# Substitutions in a nanobody designed against a DUF192 protein

The target is a DUF192 domain-containing protein from a Planctomycetota bacterium.

Target sequence: MTRRGLFILTLLLPFFHSGCNEPAPRREHDTRLRLKVGGRVLKTTVAYTDAARKMGLMHREALEEDEGMLFIFPVERKLSFWMRNTRVPLSIAFIDDLGKVMQIEDMRPFDETSVPSRFTVRYALEVEKGWYRKAGLKVGDSLPEFTRKVDPYKKLVK

Starting nanobody, numbered sequentially rather than by an antibody scheme: QVQLQESGGGLVAAGGSLRLSCAASGNLSIFLVVGWYRQAPGKERELVASITSGGRTNYADSVKGRFTISRDNAKNTVYLAMASLKPEDTAVYYCAAIEGKFYYEGRHTESDFDYWGQGTQVTVSS

Predicted starting complex, target first:
Amino acid sequence: MTRRGLFILTLLLPFFHSGCNEPAPRREHDTRLRLKVGGRVLKTTVAYTDAARKMGLMHREALEEDEGMLFIFPVERKLSFWMRNTRVPLSIAFIDDLGKVMQIEDMRPFDETSVPSRFTVRYALEVEKGWYRKAGLKVGDSLPEFTRKVDPYKKLVK
Amino acid sequence: QVQLQESGGGLVAAGGSLRLSCAASGNLSIFLVVGWYRQAPGKERELVASITSGGRTNYADSVKGRFTISRDNAKNTVYLAMASLKPEDTAVYYCAAIEGKFYYEGRHTESDFDYWGQGTQVTVSS
């Protein structure tokens, strides 16, 4: 009597759900994207999933020194942001597909007034209020090496 | 979990009026945008009207001047007042909403919406 073993190959292709933009704190510092912004370097968490963009910096108690969040959108569009559930005073830069800063706005904690972009943009960059002034960033500036540094994340945008 | 429930659909004669309601089970004020979609038999779903948290409205050309969207956060309800109804307005009407830190300005695509109701039938007889 020979039993033929049937191997189940259900383990061949585990479907890996890579839709997480998890700012999982690692023990090692600065796996975050480093962006040169004006005269300073920003340690940047990248929000490239729908869930991460919609959370933004809500519920944060504080930002670390030189910390920011870069929002990457699937296409260039006009955007509106608000400060619902956002305790940290922020400034936002709206950035076109080529890395040019089109607009900078300050935003008050918990302010539910919408802050619209005046132009179609591909990116939004949030930092602590006052940080852009310290960095010397101005409207019209292009961020150095921006496209090269952001391209790996653009391929992951959802 | 937030749920959206439409009501106010039904049968109405051409030239008549209806008011649709969309009740949110959670706090309506968390939504940056609420909109009404419709789908006629054999047609693609189309955006009819939308309203932002700040009160800005947008309408499809086919309903402009006849339909009015409004928002009552205290009652957790969004309304679609439909007047001068035509047989072409016959469809299932869906309420939909966008939540979160940002929203896209202008015309929204179906995939921009996070939450959807189950729909209410509107039938306009000639």

All structures and binding outcomes here are computed predictions, and none comes from an experiment.

## 1. Y104R

Binder Y104, in CDR3, rests against target F73, R77 and L79. Replacing it with arginine is predicted to be harmful. The mutant cannot be placed reliably, but it probably suffers from exchanging an aromatic ring for a positive charge beside target R77.

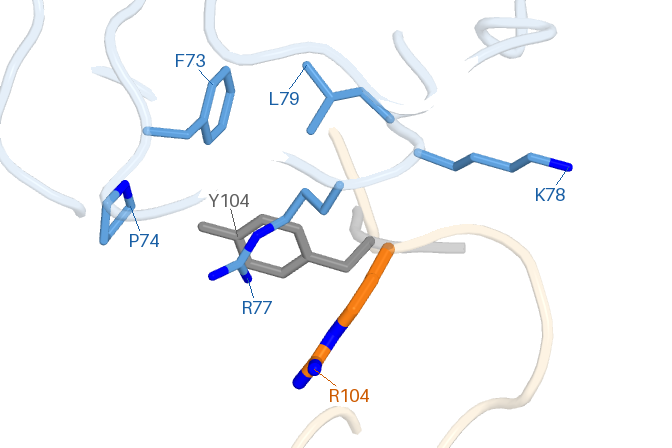
Y104R near target F73, R77 and L79, with the old side chain gray, the new one orange and target residues blue. In every panel, a dashed line is a polar contact in that particular model; the description keeps to bonds found in a majority of the models.

## 2. E99Q

Binder E99 in CDR3 only grazes target K54. The substitution is predicted to be harmless, with no clear gain, so the incumbent stays. Q99 makes the same marginal contact, suggesting that the charge matters little here.

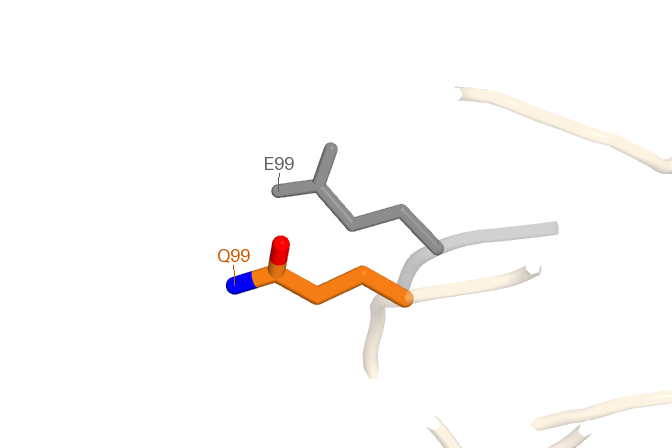
E99Q, with no target residue close enough to be drawn.

## 3. Y103W

Binder Y103 lies against target S80, and their backbones are hydrogen bonded. With tryptophan, the nanobody is predicted to bind more weakly. No dependable pose emerges; the larger ring may fit this site poorly.

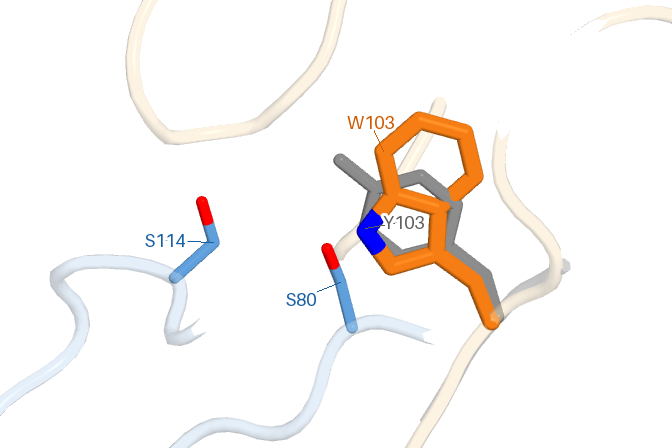
Y103W beside target S80 and S114.

## 4. S53M, F102S, Y104V and R107K

Binder S53 touches target W82, F102 meets target R53, K54, F73 and F81, and Y104 covers the adjoining patch. The binder's R107 backbone bonds to target R77. Together the substitutions are predicted to be damaging. The new contacts are uncertain, and the loss of both aromatic rings is a plausible but unisolated cause.

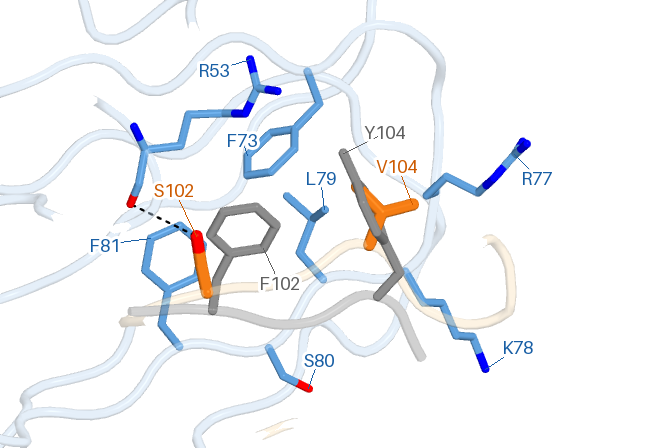
F102S and Y104V near target R53, F73, R77, L79 and F81.

## 5. I98L, E99D, F102L and R107F

Binder I98 and E99 skim target K54, F102 sits against target F73 and F81, and R107 bonds to target R77. This mutant is predicted to bind more weakly than the incumbent. Its placement is unresolved. Leucine may match the aromatic patch less well, though any of the substitutions could contribute.

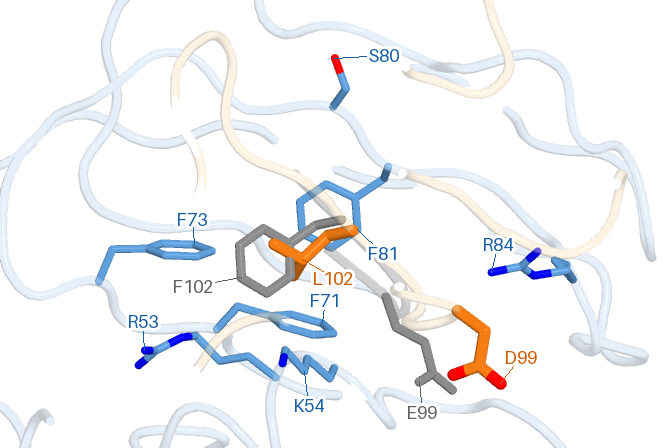
F102L and E99D near target K54, F73, F81 and R84.

## 6. G54Q, K101R and F102Y

Binder G54 has no stable contact, and F102 occupies the patch beside target R53. Binder K101 bonds to target T86 and the backbones of K54 and W82, lies along K54, F71 and F81, and forms a salt bridge with E126. The combination is predicted to be advantageous and becomes the incumbent.

R101 keeps the backbone bonds and salt bridge, contacting target M58 in place of F71 and T86. Y102 preserves the ring contacts and adds a hydrogen bond to target R53, while Q54 reaches target S114. Binder E105 loses its packing against target S80. The added hydroxyl may help, but the credit cannot be divided.

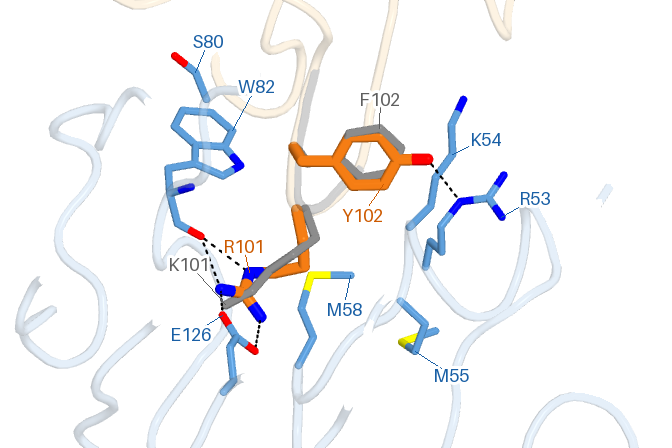
K101R and F102Y among target R53, K54, M58, W82 and E126.

## 7. L32M, S53M, Y103F and T109Y

Binder L32 and S53 both touch target W82, Y103 lies on target S80, and T109 has no lasting partner. The mutant is predicted to bind more tightly, and all its substitutions carry forward.

Both methionines contact target W82, with M53 also reaching E112. F103 retains the tyrosine's contacts, and Y109 settles against target R77. Elsewhere, the backbones of binder I30 and E99 gain bonds to target R84 and K54, respectively; E105 regains its packing on target S80, and Q54 eases off target S114. A ring against arginine is often favorable and may explain part of the gain.

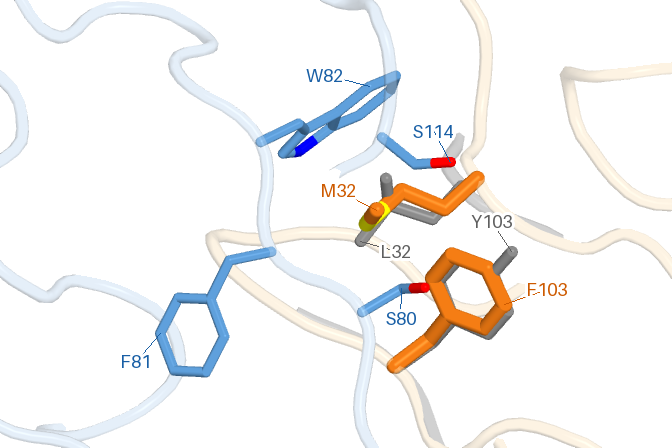
Y103F and L32M near target S80, F81, W82 and S114.

## 8. G100N, E105D and D114G

The binder's G100 backbone bonds to target W82. Binder E105 runs along the target from K78 to S80, hydrogen bonding to both ends, and D114 pairs with target K54 near the like-charged D50. These substitutions are predicted to be very harmful. Without a credible pose, the possible causes remain lost glycine flexibility, a shorter reach at 105 and a missing salt bridge.

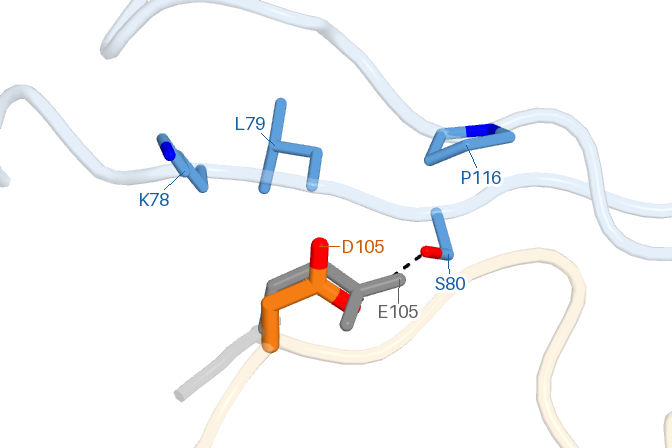
E105D beside target K78, L79, S80 and P116.

## 9. G100N, R101N, Y104K and E105I

Binder G100 bonds to target W82, R101 pairs with target E126, and Y104 and E105 together cover target F73 and R77 through S80. The resulting nanobody is predicted to bind far more weakly. Its contacts cannot be assigned. Asparagine cannot form the salt bridge, and lysine may repel target R77. G100N, shared with the previous mutant, is also suspect but is not isolated.

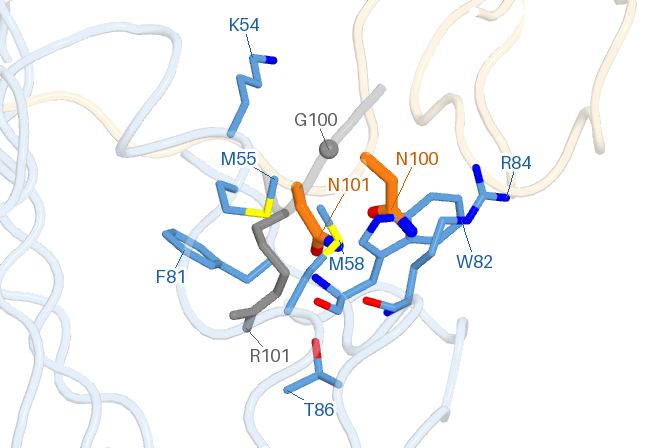
R101N and G100N laid onto the earlier design's pose, near target K54, M58, F81 and W82.

## 10. S29D, F31L, E99Q and H108L

In CDR1, binder S29 brushes target R84 and E112, and F31 brushes target W82 and R84. Binder E99 now has a salt bridge to target R84 and a backbone bond to K54, while binder H108 has no stable contact. The set is predicted to be helpful and gives a new incumbent.

D29 lies against target R84, takes over the salt bridge and hydrogen bonds to N85. Binder L31, Q99 and L108 make little or no contact, and I30 loses its backbone bond. The aspartate is the likeliest contributor, although it is not tested alone.

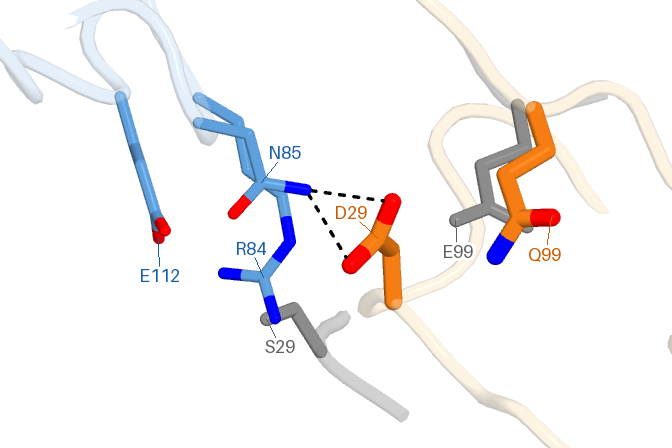
S29D and E99Q near target R84, N85 and E112.

## 11. Y102T, D112Q and D114F

Binder Y102 fills the aromatic patch and now hydrogen bonds to target D50 and R53. Binder D112 and D114 form salt bridges with target R77 and K54, respectively. Replacing them is predicted to be severely damaging. No trustworthy complex results, plausibly because the ring and the complementary charges disappear together.

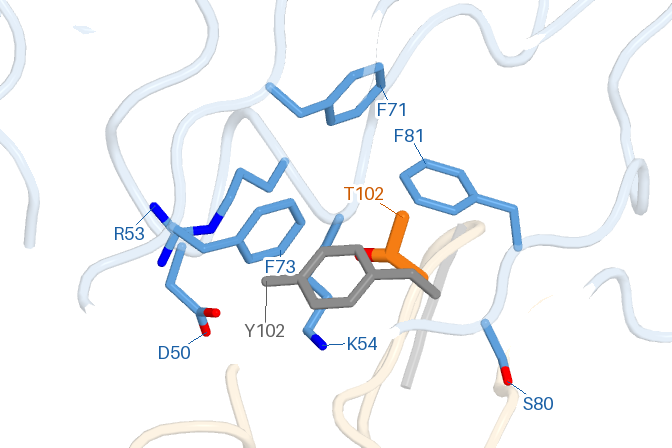
Y102T among target D50, R53, K54, F73 and F81.

## 12. M53S

Binder M53 in CDR2 contacts target W82 and E112. With the original serine restored, the mutant is predicted to bind more tightly and replaces the incumbent. S53 touches only target W82, so the contacts do not explain the gain. The result suggests that mutant 7 improves despite its S53M substitution.

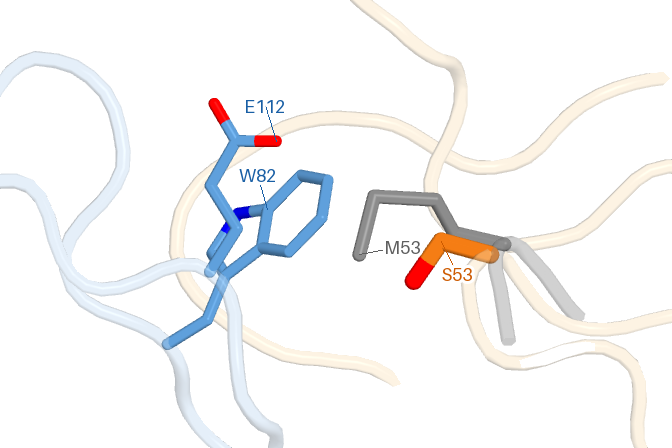
M53S beside target W82 and E112.

## 13. F103L

Binder F103 rests on target S80 and shares a backbone bond with it. Leucine here is predicted to be highly damaging. The backbone bond survives, but neither L103 nor E105 packs against target S80, and E105 gains contact with target L79. Farther away, binder D29 loses its packing and salt bridge with target R84. A flat ring of the size of phenylalanine or tyrosine appears to help seat the loop.

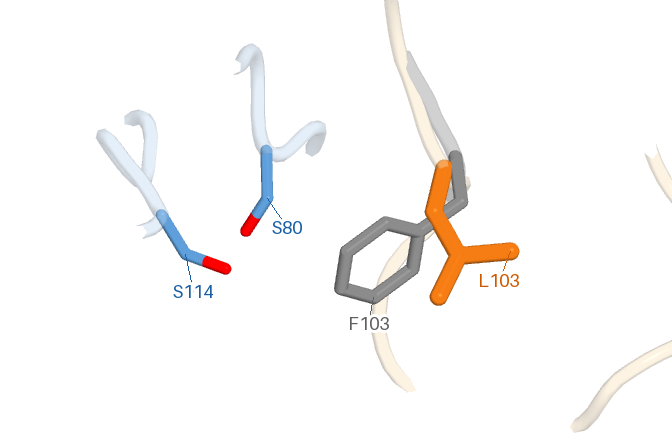
F103L beside target S80 and S114.

## 14. L31I, Q54I, R101M and F103M

Binder L31 lacks a steady partner, Q54 skims target T113 and S114, R101 pairs with target E126, and F103 covers target S80. This mutant is predicted to bind much more weakly.

M101 retains the backbone-to-backbone bonds and contact with target M58, but loses the salt bridge and the other packing. M103 keeps only its backbone bond. I31 stays free, and I54 grazes target E112. Binder D29 disengages from target R84, while I30 and E105 gain contact with target M58 and L79. The lost charge and ring probably outweigh these additions.

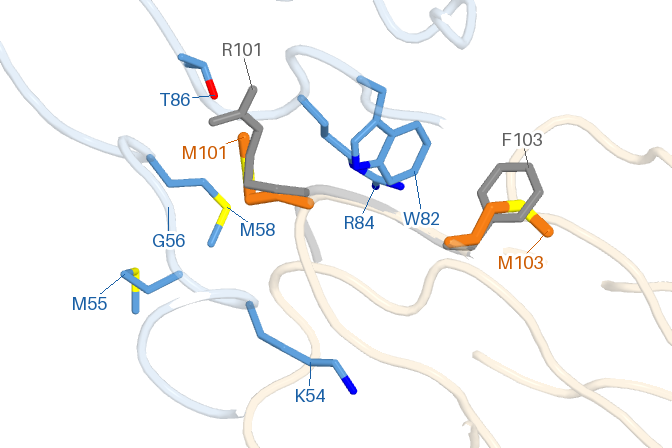
R101M and F103M, with target K54, M58, W82 and T86.

## 15. D29G, I30Y, R107A and D114E

Binder D29 engages target R84 and N85, with I30 making only glancing contacts nearby. Binder R107 bonds through its backbone to target R77, and D114 pairs with target K54. The combination is predicted to be strongly harmful, leaving the incumbent in place.

The G29 and Y30 backbones bond to target R84, Y30 also leans on it, and A107 keeps the bond to target R77. E114 hardly meets target K54. Losing the salt bridges at 29 and 114 is a likely cause.

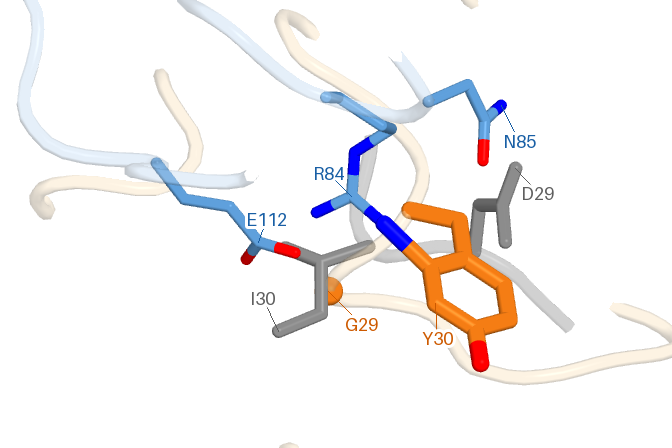
I30Y and D29G near target R84, N85 and E112.

## What the predictions favor

The best design is mutant 12: QVQLQESGGGLVAAGGSLRLSCAASGNLDILMVVGWYRQAPGKERELVASITSQGRTNYADSVKGRFTISRDNAKNTVYLAMASLKPEDTAVYYCAAIQGRYFYEGRLYESDFDYWGQGTQVTVSS

It carries S29D, F31L, L32M, G54Q, E99Q, K101R, F102Y, Y103F, H108L and T109Y. It is predicted to bind far more tightly than the starting nanobody, with a confidently modelled interface.

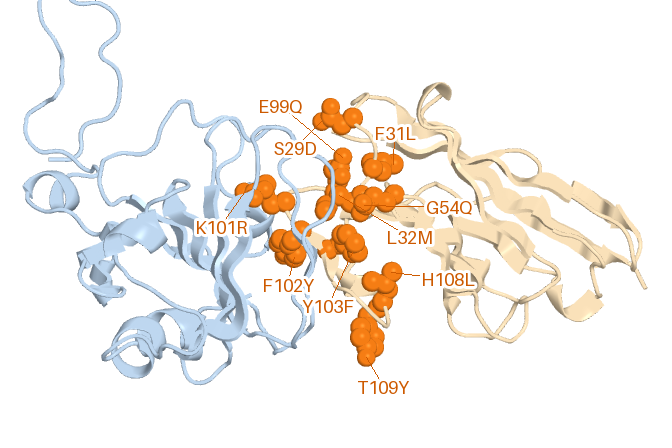
The final complex, with the target pale blue, the binder pale orange and side chains that differ from the start as orange spheres.

The predictions favor an interface carried by binder residues 100 to 105, whose backbone bonds to target K54, K78, S80 and W82. The preferred loop has glycine at 100, a long positive side chain at 101 for target E126, aromatic rings at 102 to 104, and glutamate at 105. Single substitutions support the rings at 103 and 104; the other preferences in this loop rest on combined changes.

Around this core, the models favor aspartates at binder 29, 112 and 114, facing target R84, R77 and K54. Binder Y109 also lies against target R77, while M32 and a small S53 meet target W82. The predictions argue against tryptophan or non-aromatic side chains at 103, positive charge at 104 and methionine at 53. Less directly, they disfavor removing the ring at 102 or the salt bridges, even where backbone bonds survive.